Interviewer: Let's start with the design as it stands. The target is a YchJ family protein from the Alteromonas/Salinimonas group, possibly one domain of it, and the binder is a nanobody. Numbers run sequentially along each chain as shown.

Target: MRCYCCSSLLYADCCEPIVDKHEAASTAEALMRSRFTAYCLQKYQYIVDTYSADERAGLIAEDIAKSAADTRWFALNINETNTAAQTVEFSAFFFEKNKTGKLHETSEFVLENNQWRYRSGTIHNDSGMMKIGRNDPCPCLSNKKFKQCCAQTK
Starting binder: QVQLQESGGGSVQPGGSLTLSCAASGYTSFIETMGWFRQAPGKENEGVAAIDLSDGSTTYADSVKGRFTISRDNAKDTVYLRMNSLKPEDTAIYYCASRRRYILNAPSETYWGQGTQVTVSS

Predicted structure:
């Protein structure tokens, strides 16, 4: 099956080894993709475990689950990676109730004990509820129209 | 990320009225609540009024119920605090605050305005 993170790889060759088999993400981008996949699979302990130690303090998987309860993530676009700054800029797309939205974020990652961890992020001002045209290319990069792809899973 | 711009503070006599406003700009899409806090000289910071942006419900401190009204203009990302029947005890610096919900990576966060002085004296 295609990976949830929209990388064009199969799930077994992309996020599954990292999320389910506990392999270390090789890059900040791979960690970002694995965290997005974990949200799609409701694997919230993985989200807690992959925050940096400072950001993880006091956070439990139930807190993440409560915040995510009304949101279904369906597509991820990696806009840019910066290896020197250890950042990943992405657009993540979601359904919330009967509306579509986008989170556009530049996230900073760090290595802790040679494992990538999420540290912080800046949310860009074009984030929020938005409309995606039925005939627009699907944000999941399937090369299908939205109406024939992710819109059917709404 | 979110900037809050307060206005409307000033000096009035007891029994007077003022309206404070707070305009939110920048990234505002995931703000779940907006409200007002105040700090009088020598006192702790006190919540005054809040409005839930999802359903419009409001809350008030007991000390201001019936005298103060919080409202919003969704088109302008602006909330207002109408303050009637002002008393010397209402003298304080009033702060606008907004709270962003937890969204994907980013934790919940509270943003604060710079504060605006309200003085009630004869």
């Amino acid at each position: 099956m295609r990976c949830y993170c929209c990388s064009s790889l199969l799930y077994a060759d992309c996020c599954e080894p990292i999320v389910d088999k506990h392999e270390a993400a090789s890059t900040a981008e791979a960690l970002m993709r694995s965290r997005f996949t974990a949200y799609c699979l409701q694997k919230y302990q993985y989200i807690v475990d992959t925050y940096s130690a400072d950001e993880r303090a006091g956070l439990i998987a139930e807190d993440i689950a409560k915040s995510a309860a009304d949101t279904r993530w369906f597509a991820l676009n990696i806009n840019e990676t910066n290896t020197a700054a250890q950042t990943v800029e992405f657009s993540a797309f979601f359904f919330e109730k009967n509306k579509t939205g986008k989170l556009h974020e530049t996230s900073e990652f760090v290595l802790e004990n040679n494992q990538w961890r999420y540290r912080s992020g800046t949310i860009h001002n074009d984030s929020g509820m938005m409309k995606i045209g039925r005939n627009d290319p699907c944000p999941c990069l399937s090369n299908k129209k939205f109406k024939q792809c992710c819109a059917q899973t709404k | 990320q979110v900037q809050l711009q307060e206005s409307g503070g000033g000096s009035v006599q007891p029994g007077g009225s003022l309206t404070l406003s707070c305009a939110a700009s920048g990234y505002t899409s995931f703000i779940e609540t907006m409200g007002w806090f105040r700090q009088a000289p020598g006192k702790e910071n006190e919540g005054v009024a809040a409005i839930d942006l999802s359903d419009g419900s409001t809350t008030y401190a007991d000390s201001v119920k019936g005298r103060f009204t919080i409202s919003r203009d969704n088109a302008k990302d602006t909330v207002y605090l109408r303050m009637n029947s002002l008393k010397p005890e209402d003298t304080a610096i009033y702060y606008c605050a907004s709270r962003r919900r937890y969204i994907l990576n980013a934790p919940s966060e509270t943003y604060w305005g710079q504060g605006t002085q309200v003085t009630v004296s004869s």

How does the binder sit?

Designer: Mostly through its third loop, CDR3, with CDR1 alongside. All of this, structures and outcomes alike, comes from computation and not from measurement. In CDR3, binder Leu104 packs on target Tyr39, Trp73, Phe90 and Leu103, and its backbone hydrogen-bonds to Tyr39. Ile103 also packs on Trp73. Arg101 forms a salt bridge with target Glu96, Tyr102 packs on Leu59, Ile64 and Ser67, and Arg100 rests on Ile123. Asn105 hydrogen-bonds to Arg35, packs on Tyr118, and uses its backbone to bond Tyr51. In CDR1, Tyr27 packs on Ile123 and Ser127, and Phe30 on Phe94. Framework residue Gln1 hydrogen-bonds to the backbone of Gly121.

Interviewer: The first round changes one CDR1 residue, Phe30Gly. What happens?

Designer: Predicted affinity is lower, so Phe30 stays. In the working design its ring packs on target Phe94. Glycine has no side chain to replace that packing, which probably explains the loss, though the model gives no reliable placement for the variant.

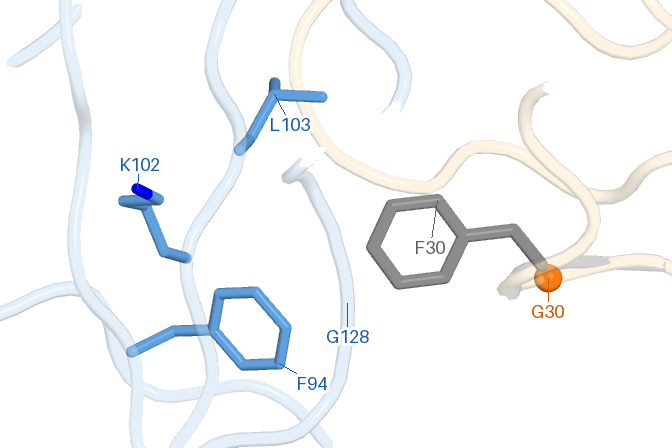
Phe30Gly laid onto the earlier design's pose, with the old side chain gray, the new one orange and target residues Phe94, Lys102, Leu103 and Gly128 blue. Each close-up shows one of several predicted models, with close polar atoms joined by dashes; a bond that most other predictions lack is treated as absent in the text.

Interviewer: Next, two CDR3 changes together: Leu104Lys and Ala106Glu.

Designer: The pair is computed to be strongly unfavorable, and neither change is kept. Leu104 sits among target Tyr39, Trp73, Phe90 and Leu103, while Ala106 only grazes Glu105, Tyr118 and Ile123. A likely reason is that lysine brings a charge into a mostly greasy pocket. The round can't divide the blame between the two, and the new contacts can't be read with confidence.

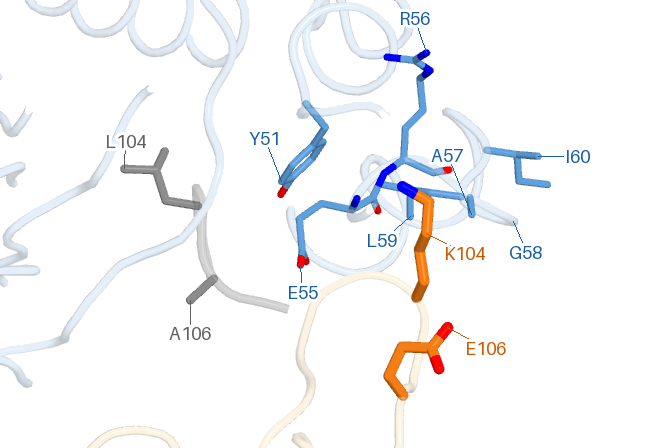
Leu104Lys and Ala106Glu laid onto the earlier design's pose, near target residues Tyr51, Glu55 and Leu59.

Interviewer: Then Glu32Asp in CDR1 with Arg100Val in CDR3?

Designer: Predicted affinity is essentially unchanged, so the working design stays as it is. Residue 32 has no steady target contact before or after. Arg100 packs on target Ile123, and Val100 loses that contact, perhaps because it is shorter. Elsewhere, the backbone of Asn105 gains a hydrogen bond to Tyr118. On this prediction, Arg100's contact is not essential.

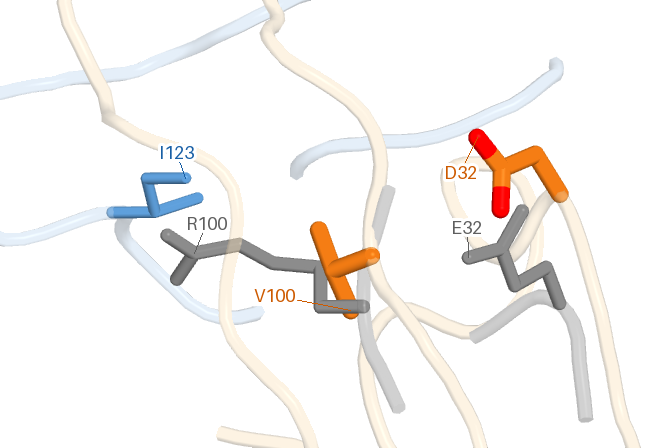
Arg100Val, modelled together with Glu32Asp, beside target Ile123.

Interviewer: Back to position 104, this time with Leu104Tyr alone.

Designer: That is computed to be unfavorable, and leucine remains. Leu104 fills a pocket lined by target Tyr39, Trp73, Phe90 and Leu103. Tyrosine is bulkier and carries a polar hydroxyl, so it may suit that space less well. The model doesn't settle on how it would sit.

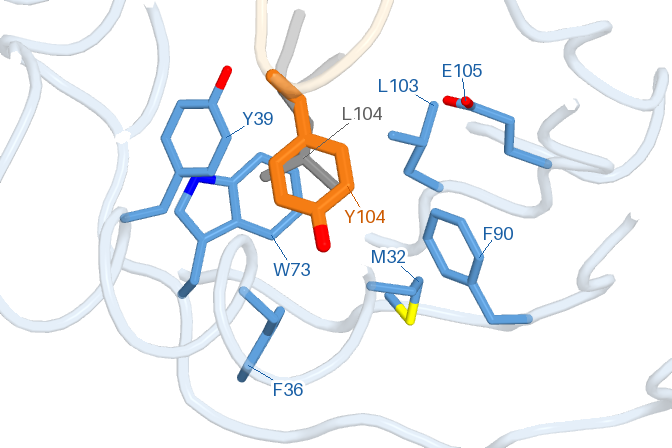
Leu104Tyr among target residues Tyr39, Trp73, Phe90 and Leu103.

Interviewer: The next round makes a single change at the charged CDR3 position, Arg101Ser.

Designer: Predicted affinity drops, and the working design keeps its arginine. Arg101 pairs with target Glu96 in a salt bridge. Serine is short and uncharged, so it can't form one, which is the probable cause. Its own contacts are uncertain.

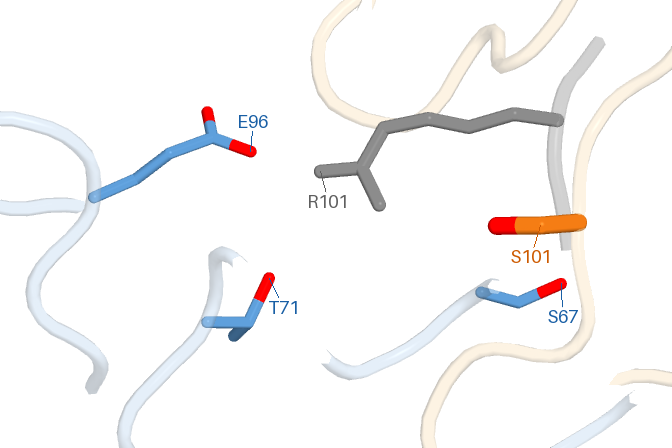
Arg101Ser near target residues Ser67, Thr71 and Glu96.

Interviewer: Now Gly26Asn in CDR1, along with Leu104Lys.

Designer: Much lower predicted affinity; both changes are dropped. Gly26 lies at the edge, with only a marginal contact to target Asn125. Leu104 is in the hydrophobic pocket, where lysine's charge is again a plausible problem. Since the two arrive together, the cost of Gly26Asn alone stays unknown, and no dependable new contacts emerge.

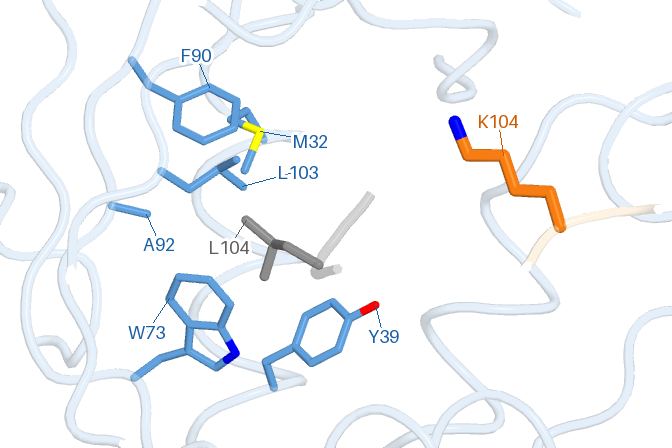
Leu104Lys, from the round that also has Gly26Asn, laid onto the earlier design's pose near target residues Tyr39, Trp73, Phe90 and Leu103.

Interviewer: What about two neighbors at once, Ile103Tyr and Leu104Met?

Designer: The combination is computed to be unfavorable, and neither is carried forward. Ile103 packs on target Trp73, and Leu104 shares that tryptophan while also touching Tyr39, Phe90 and Leu103. Methionine is hydrophobic too, so greasiness alone may not be enough here; shape could matter. Which change does the harm can't be told, as the new arrangement is unclear.

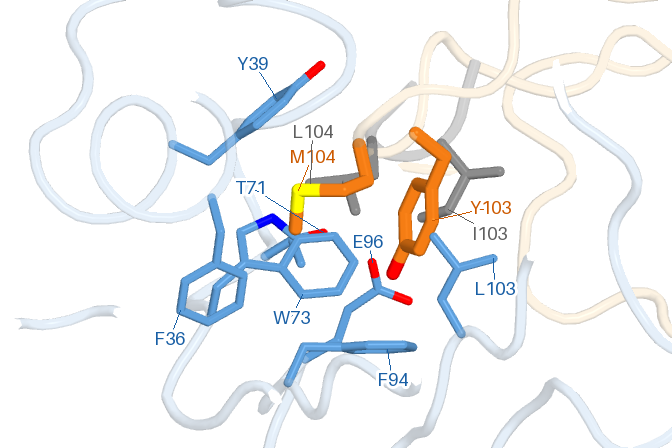
Leu104Met and Ile103Tyr near target residues Tyr39, Trp73, Phe94 and Leu103.

Interviewer: Over to CDR1 again: Ser29Lys with Phe30Met.

Designer: Predicted affinity is lower, and the working design is unchanged. Ser29 has only slight contact with target Ser127 and Gly128, while Phe30 packs on Phe94. Methionine gives up the aromatic ring, which may weaken that packing. Lysine's share can't be separated out, and the model is unsure where either side chain goes.

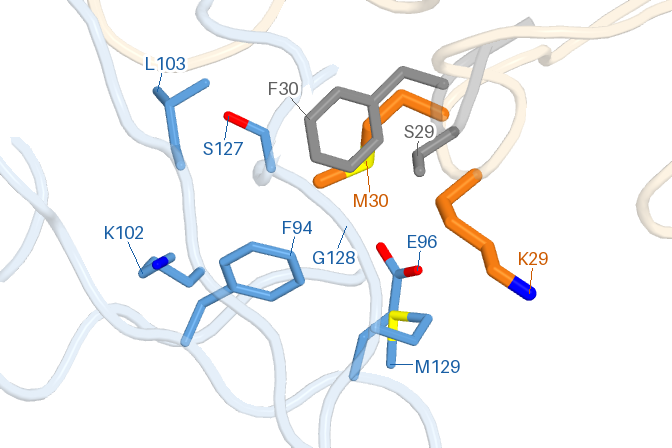
Phe30Met and Ser29Lys near target residues Phe94, Leu103, Ser127 and Gly128.

Interviewer: Next come two leucines in CDR3, Arg101Leu and Ile103Leu.

Designer: They are computed to be unfavorable together, so Arg101 and Ile103 both stay. Arg101 holds the salt bridge to target Glu96; Ile103 packs on Trp73. Leucine has no charge to offer Glu96, which likely accounts for at least part of the loss. The effect of Ile103Leu isn't isolated, and the replacement contacts are not trustworthy.

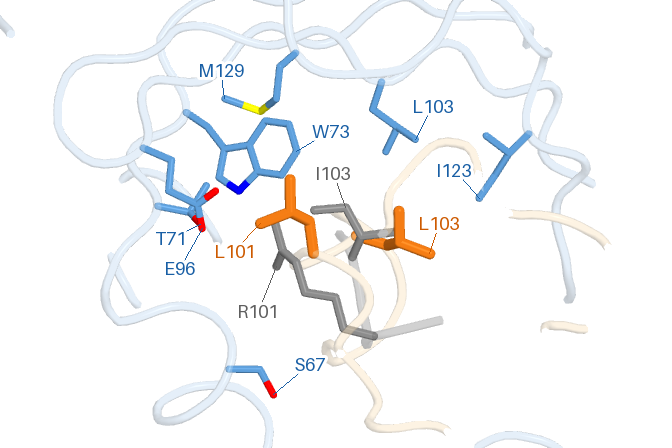
Ile103Leu and Arg101Leu near target residues Thr71, Trp73, Glu96 and Leu103.

Interviewer: Tyr102Gly is the only change in the next round. How does it fare?

Designer: There is no real difference in predicted affinity, and the working design keeps Tyr102. That is despite losing a whole side chain: Tyr102 packs on target Leu59, Ile64 and Ser67, and Gly102 makes no lasting contact. The inference is that tyrosine's packing here contributes little overall.

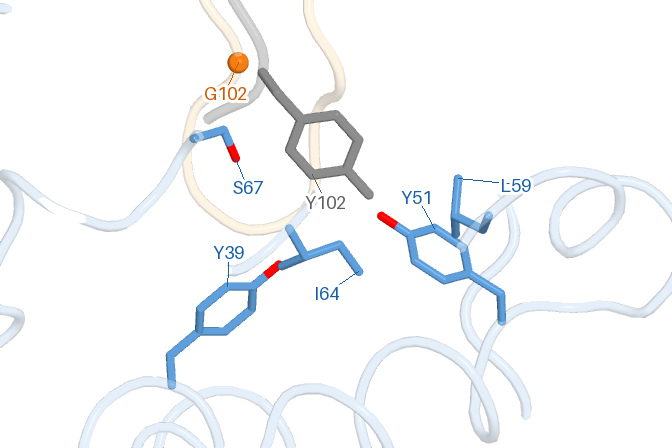
Tyr102Gly near target residues Tyr51, Leu59, Ile64 and Ser67.

Interviewer: And Arg101His, again by itself?

Designer: Lower predicted affinity, so arginine is retained. Its salt bridge with target Glu96 is what's at stake. Histidine is smaller and mostly uncharged at neutral pH, so it is probably a weaker partner for that glutamate. No firm contact can be assigned to it.

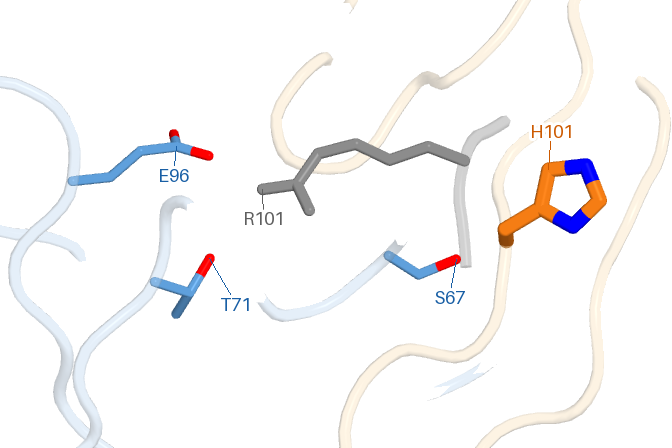
Arg101His near target residues Ser67, Thr71 and Glu96.

Interviewer: The following round joins Gly26Ser in CDR1 to Asn105Lys in CDR3.

Designer: This pair is computed to be unfavorable and isn't adopted. Gly26 just brushes target Asn125. Asn105 does much more: it hydrogen-bonds to Arg35, packs on Tyr118, and bonds Tyr51 through its backbone. Lysine would put a positive charge near Arg35, a likely source of repulsion. Still, the round tests both changes at once, and the modelled variant is too uncertain to show its contacts.

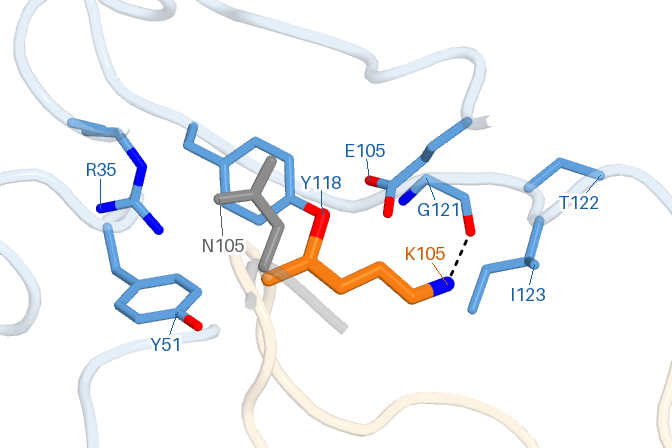
Asn105Lys, from the round that also has Gly26Ser, near target residues Arg35, Tyr51, Glu105 and Tyr118.

Interviewer: Now Tyr27Arg and Ala106Pro together.

Designer: Predicted affinity falls, and both are left out. Tyr27 packs on target Ile123 and Ser127; Ala106 has only light contact with Glu105, Tyr118 and Ile123. Arginine's charge may sit poorly against Ile123, but proline could equally be at fault. The model offers no clear view of either.

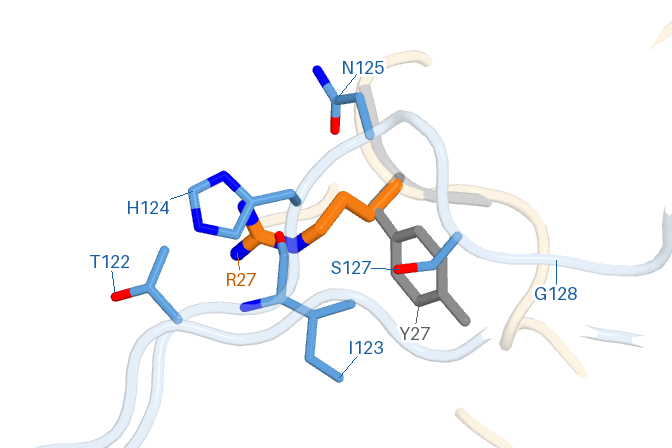
Tyr27Arg, from the round that also has Ala106Pro, laid onto the earlier design's pose near target residues Ile123, Asn125 and Ser127.

Interviewer: Then Phe30Tyr with Tyr102Leu?

Designer: Computed to be unfavorable, with nothing carried forward. Phe30 packs on target Phe94, and Tyr102 on Leu59, Ile64 and Ser67. Tyr30 keeps an aromatic ring but adds a polar hydroxyl, which might not suit a spot beside Phe94. The blame remains shared, and the new contacts are unresolved.

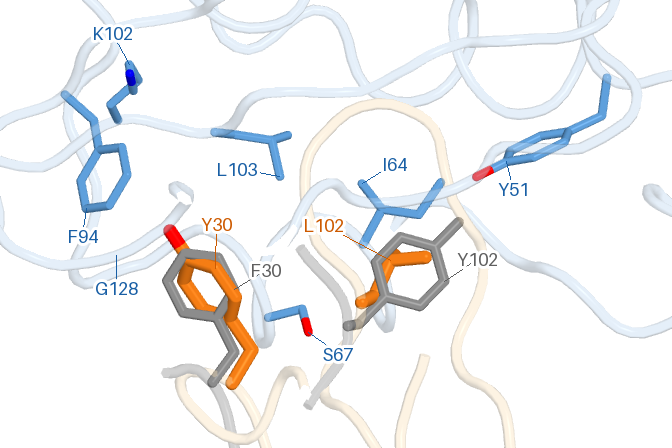
Tyr102Leu and Phe30Tyr near target residues Ile64, Ser67, Phe94 and Leu103.

Interviewer: Next, Tyr27Met alone.

Designer: Predicted affinity is higher, and Met27 enters the working design. Tyr27 packs on target Ile123 and Ser127; Met27 keeps both and adds Asn125. Phe30 also picks up Ser127 and Gly128. Methionine's flexible, hydrophobic side chain probably fits well against Ile123.

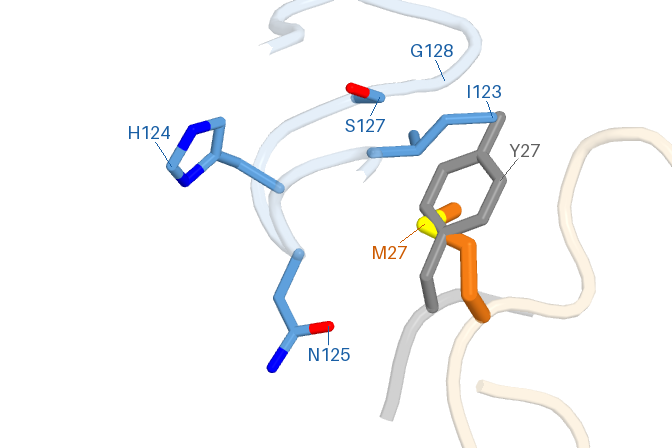
Tyr27Met near target residues Ile123, Asn125, Ser127 and Gly128.

Interviewer: With Met27 in place, the next round changes Ser29Asp and Ala106Arg.

Designer: The pair is computed to be favorable, and both join the working design. Ser29 has only faint contact with target Ser127 and Gly128; Asp29 packs on Gly128 and Met129 and hydrogen-bonds to Met129's backbone. Ala106 packs on Ile123. Arg106 keeps that contact, adds Glu105 and Gly121, hydrogen-bonds to Tyr118 and forms a salt bridge with Glu55. Arginine's positive charge plausibly suits this acidic patch, though the gain belongs to the pair. Gln1's backbone also gains a hydrogen bond to Asn125, and Asn105 one to Glu105.

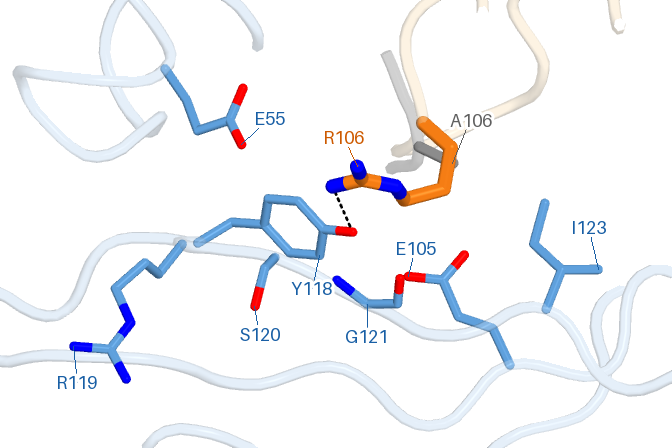
Ala106Arg, from the round that also has Ser29Asp, near target residues Glu55, Glu105, Tyr118 and Ile123.

Interviewer: Now Arg100Thr with Tyr102Arg, on top of those.

Designer: Higher predicted affinity again, and both changes are carried forward. Arg100 packs on target Ile123, and Thr100 lets go of it. Tyr102 by this point hydrogen-bonds to Tyr51 and packs on Ile64 and Ser67; Arg102 keeps all of that and adds Leu59. Arginine's long side chain can probably combine polar and packing contacts here. Neither change is tested alone.

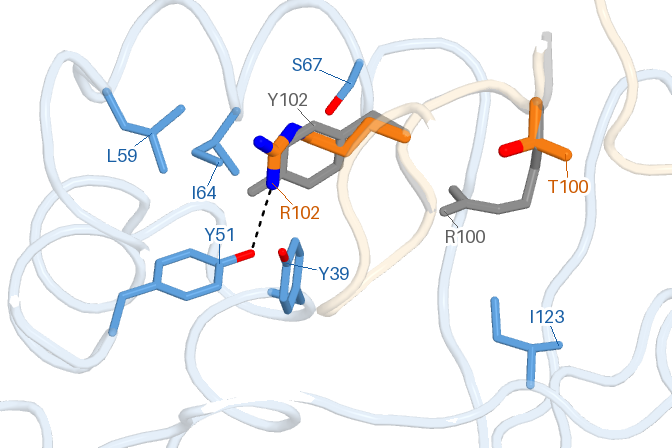
Tyr102Arg and Arg100Thr near target residues Tyr51, Leu59, Ile64 and Ile123.

Interviewer: And Phe30Glu with Arg102Ile?

Designer: They are computed to be highly unfavorable, and the working design keeps Phe30 and Arg102. Phe30 now packs on target Phe94, Leu103, Ser127 and Gly128, while Arg102 has its bond to Tyr51 and packing on Leu59, Ile64 and Ser67. Glutamate would bring a charge to a largely hydrophobic site, a likely penalty. The two effects can't be untangled, and the variant's pose is doubtful.

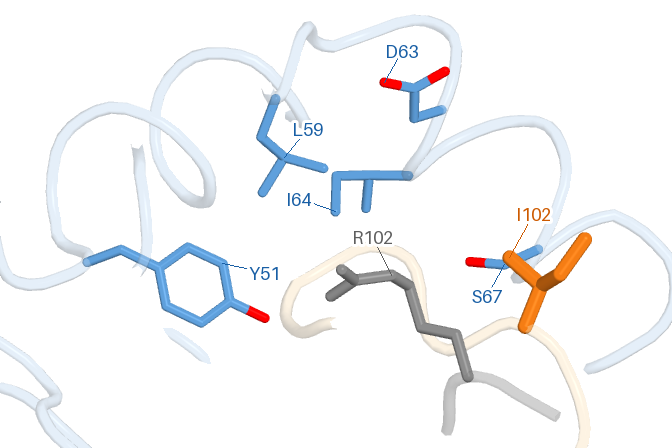
Arg102Ile, from the round that also has Phe30Glu, laid onto the earlier design's pose near target residues Tyr51, Leu59, Ile64 and Ser67.

Interviewer: So which design comes out best overall?

Designer: The one carrying Tyr27Met, Ser29Asp, Arg100Thr, Tyr102Arg and Ala106Arg. Its predicted affinity is far higher than the starting design's, and its modelled interface is confident.

Best design: QVQLQESGGGSVQPGGSLTLSCAASGMTDFIETMGWFRQAPGKENEGVAAIDLSDGSTTYADSVKGRFTISRDNAKDTVYLRMNSLKPEDTAIYYCASRTRRILNRPSETYWGQGTQVTVSS

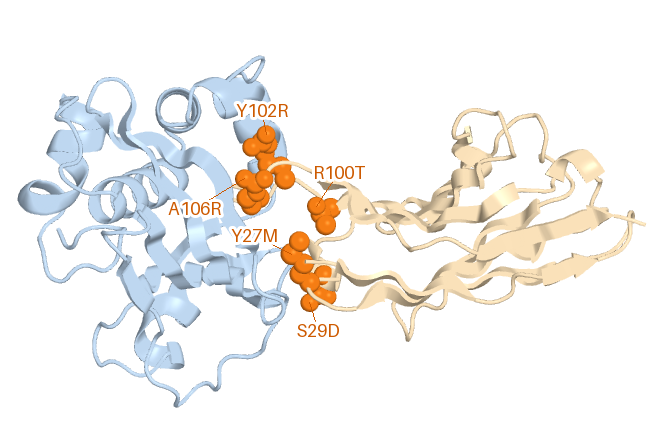
The whole final complex, with the target pale blue, the binder pale orange and the side chains that differ from the start as orange spheres.

Interviewer: What does this target want from a binder?

Designer: The predictions favor a hydrophobic core with charges placed around it. Leu104 is central, in the pocket of target Tyr39, Trp73, Phe90 and Leu103: tyrosine alone lowers predicted affinity, and lysine or methionine fare badly in combinations. Beside it, isoleucine is the safe choice at 103, though its replacements are tested only in pairs.

Position 101 calls for arginine to meet Glu96; serine and histidine each do worse alone, and leucine does worse in a pair. Position 30 favors phenylalanine. Glycine alone is unfavorable, as are the pairs containing methionine, tyrosine or glutamate. At 27, methionine against Ile123 is the clearest single gain.

Arginine at 106 suits the neighborhood of Glu105 and Tyr118, and aspartate at 29 reaches Met129's backbone, but they share their credit. The Glu55 salt bridge seen when Arg106 arrives is absent from the final interface, so it deserves less weight. Asn105 is worth keeping for its bonds to Arg35, Glu105 and Tyr51, with the caution that lysine there is tried only alongside another change.

Positions 100 and 102 look more forgiving. Arg102 appears in the best design, yet glycine in place of the original tyrosine changes little. What to avoid, on these predictions, is charge in the Leu104 pocket, loss of Arg101's positive charge, and replacing Phe30.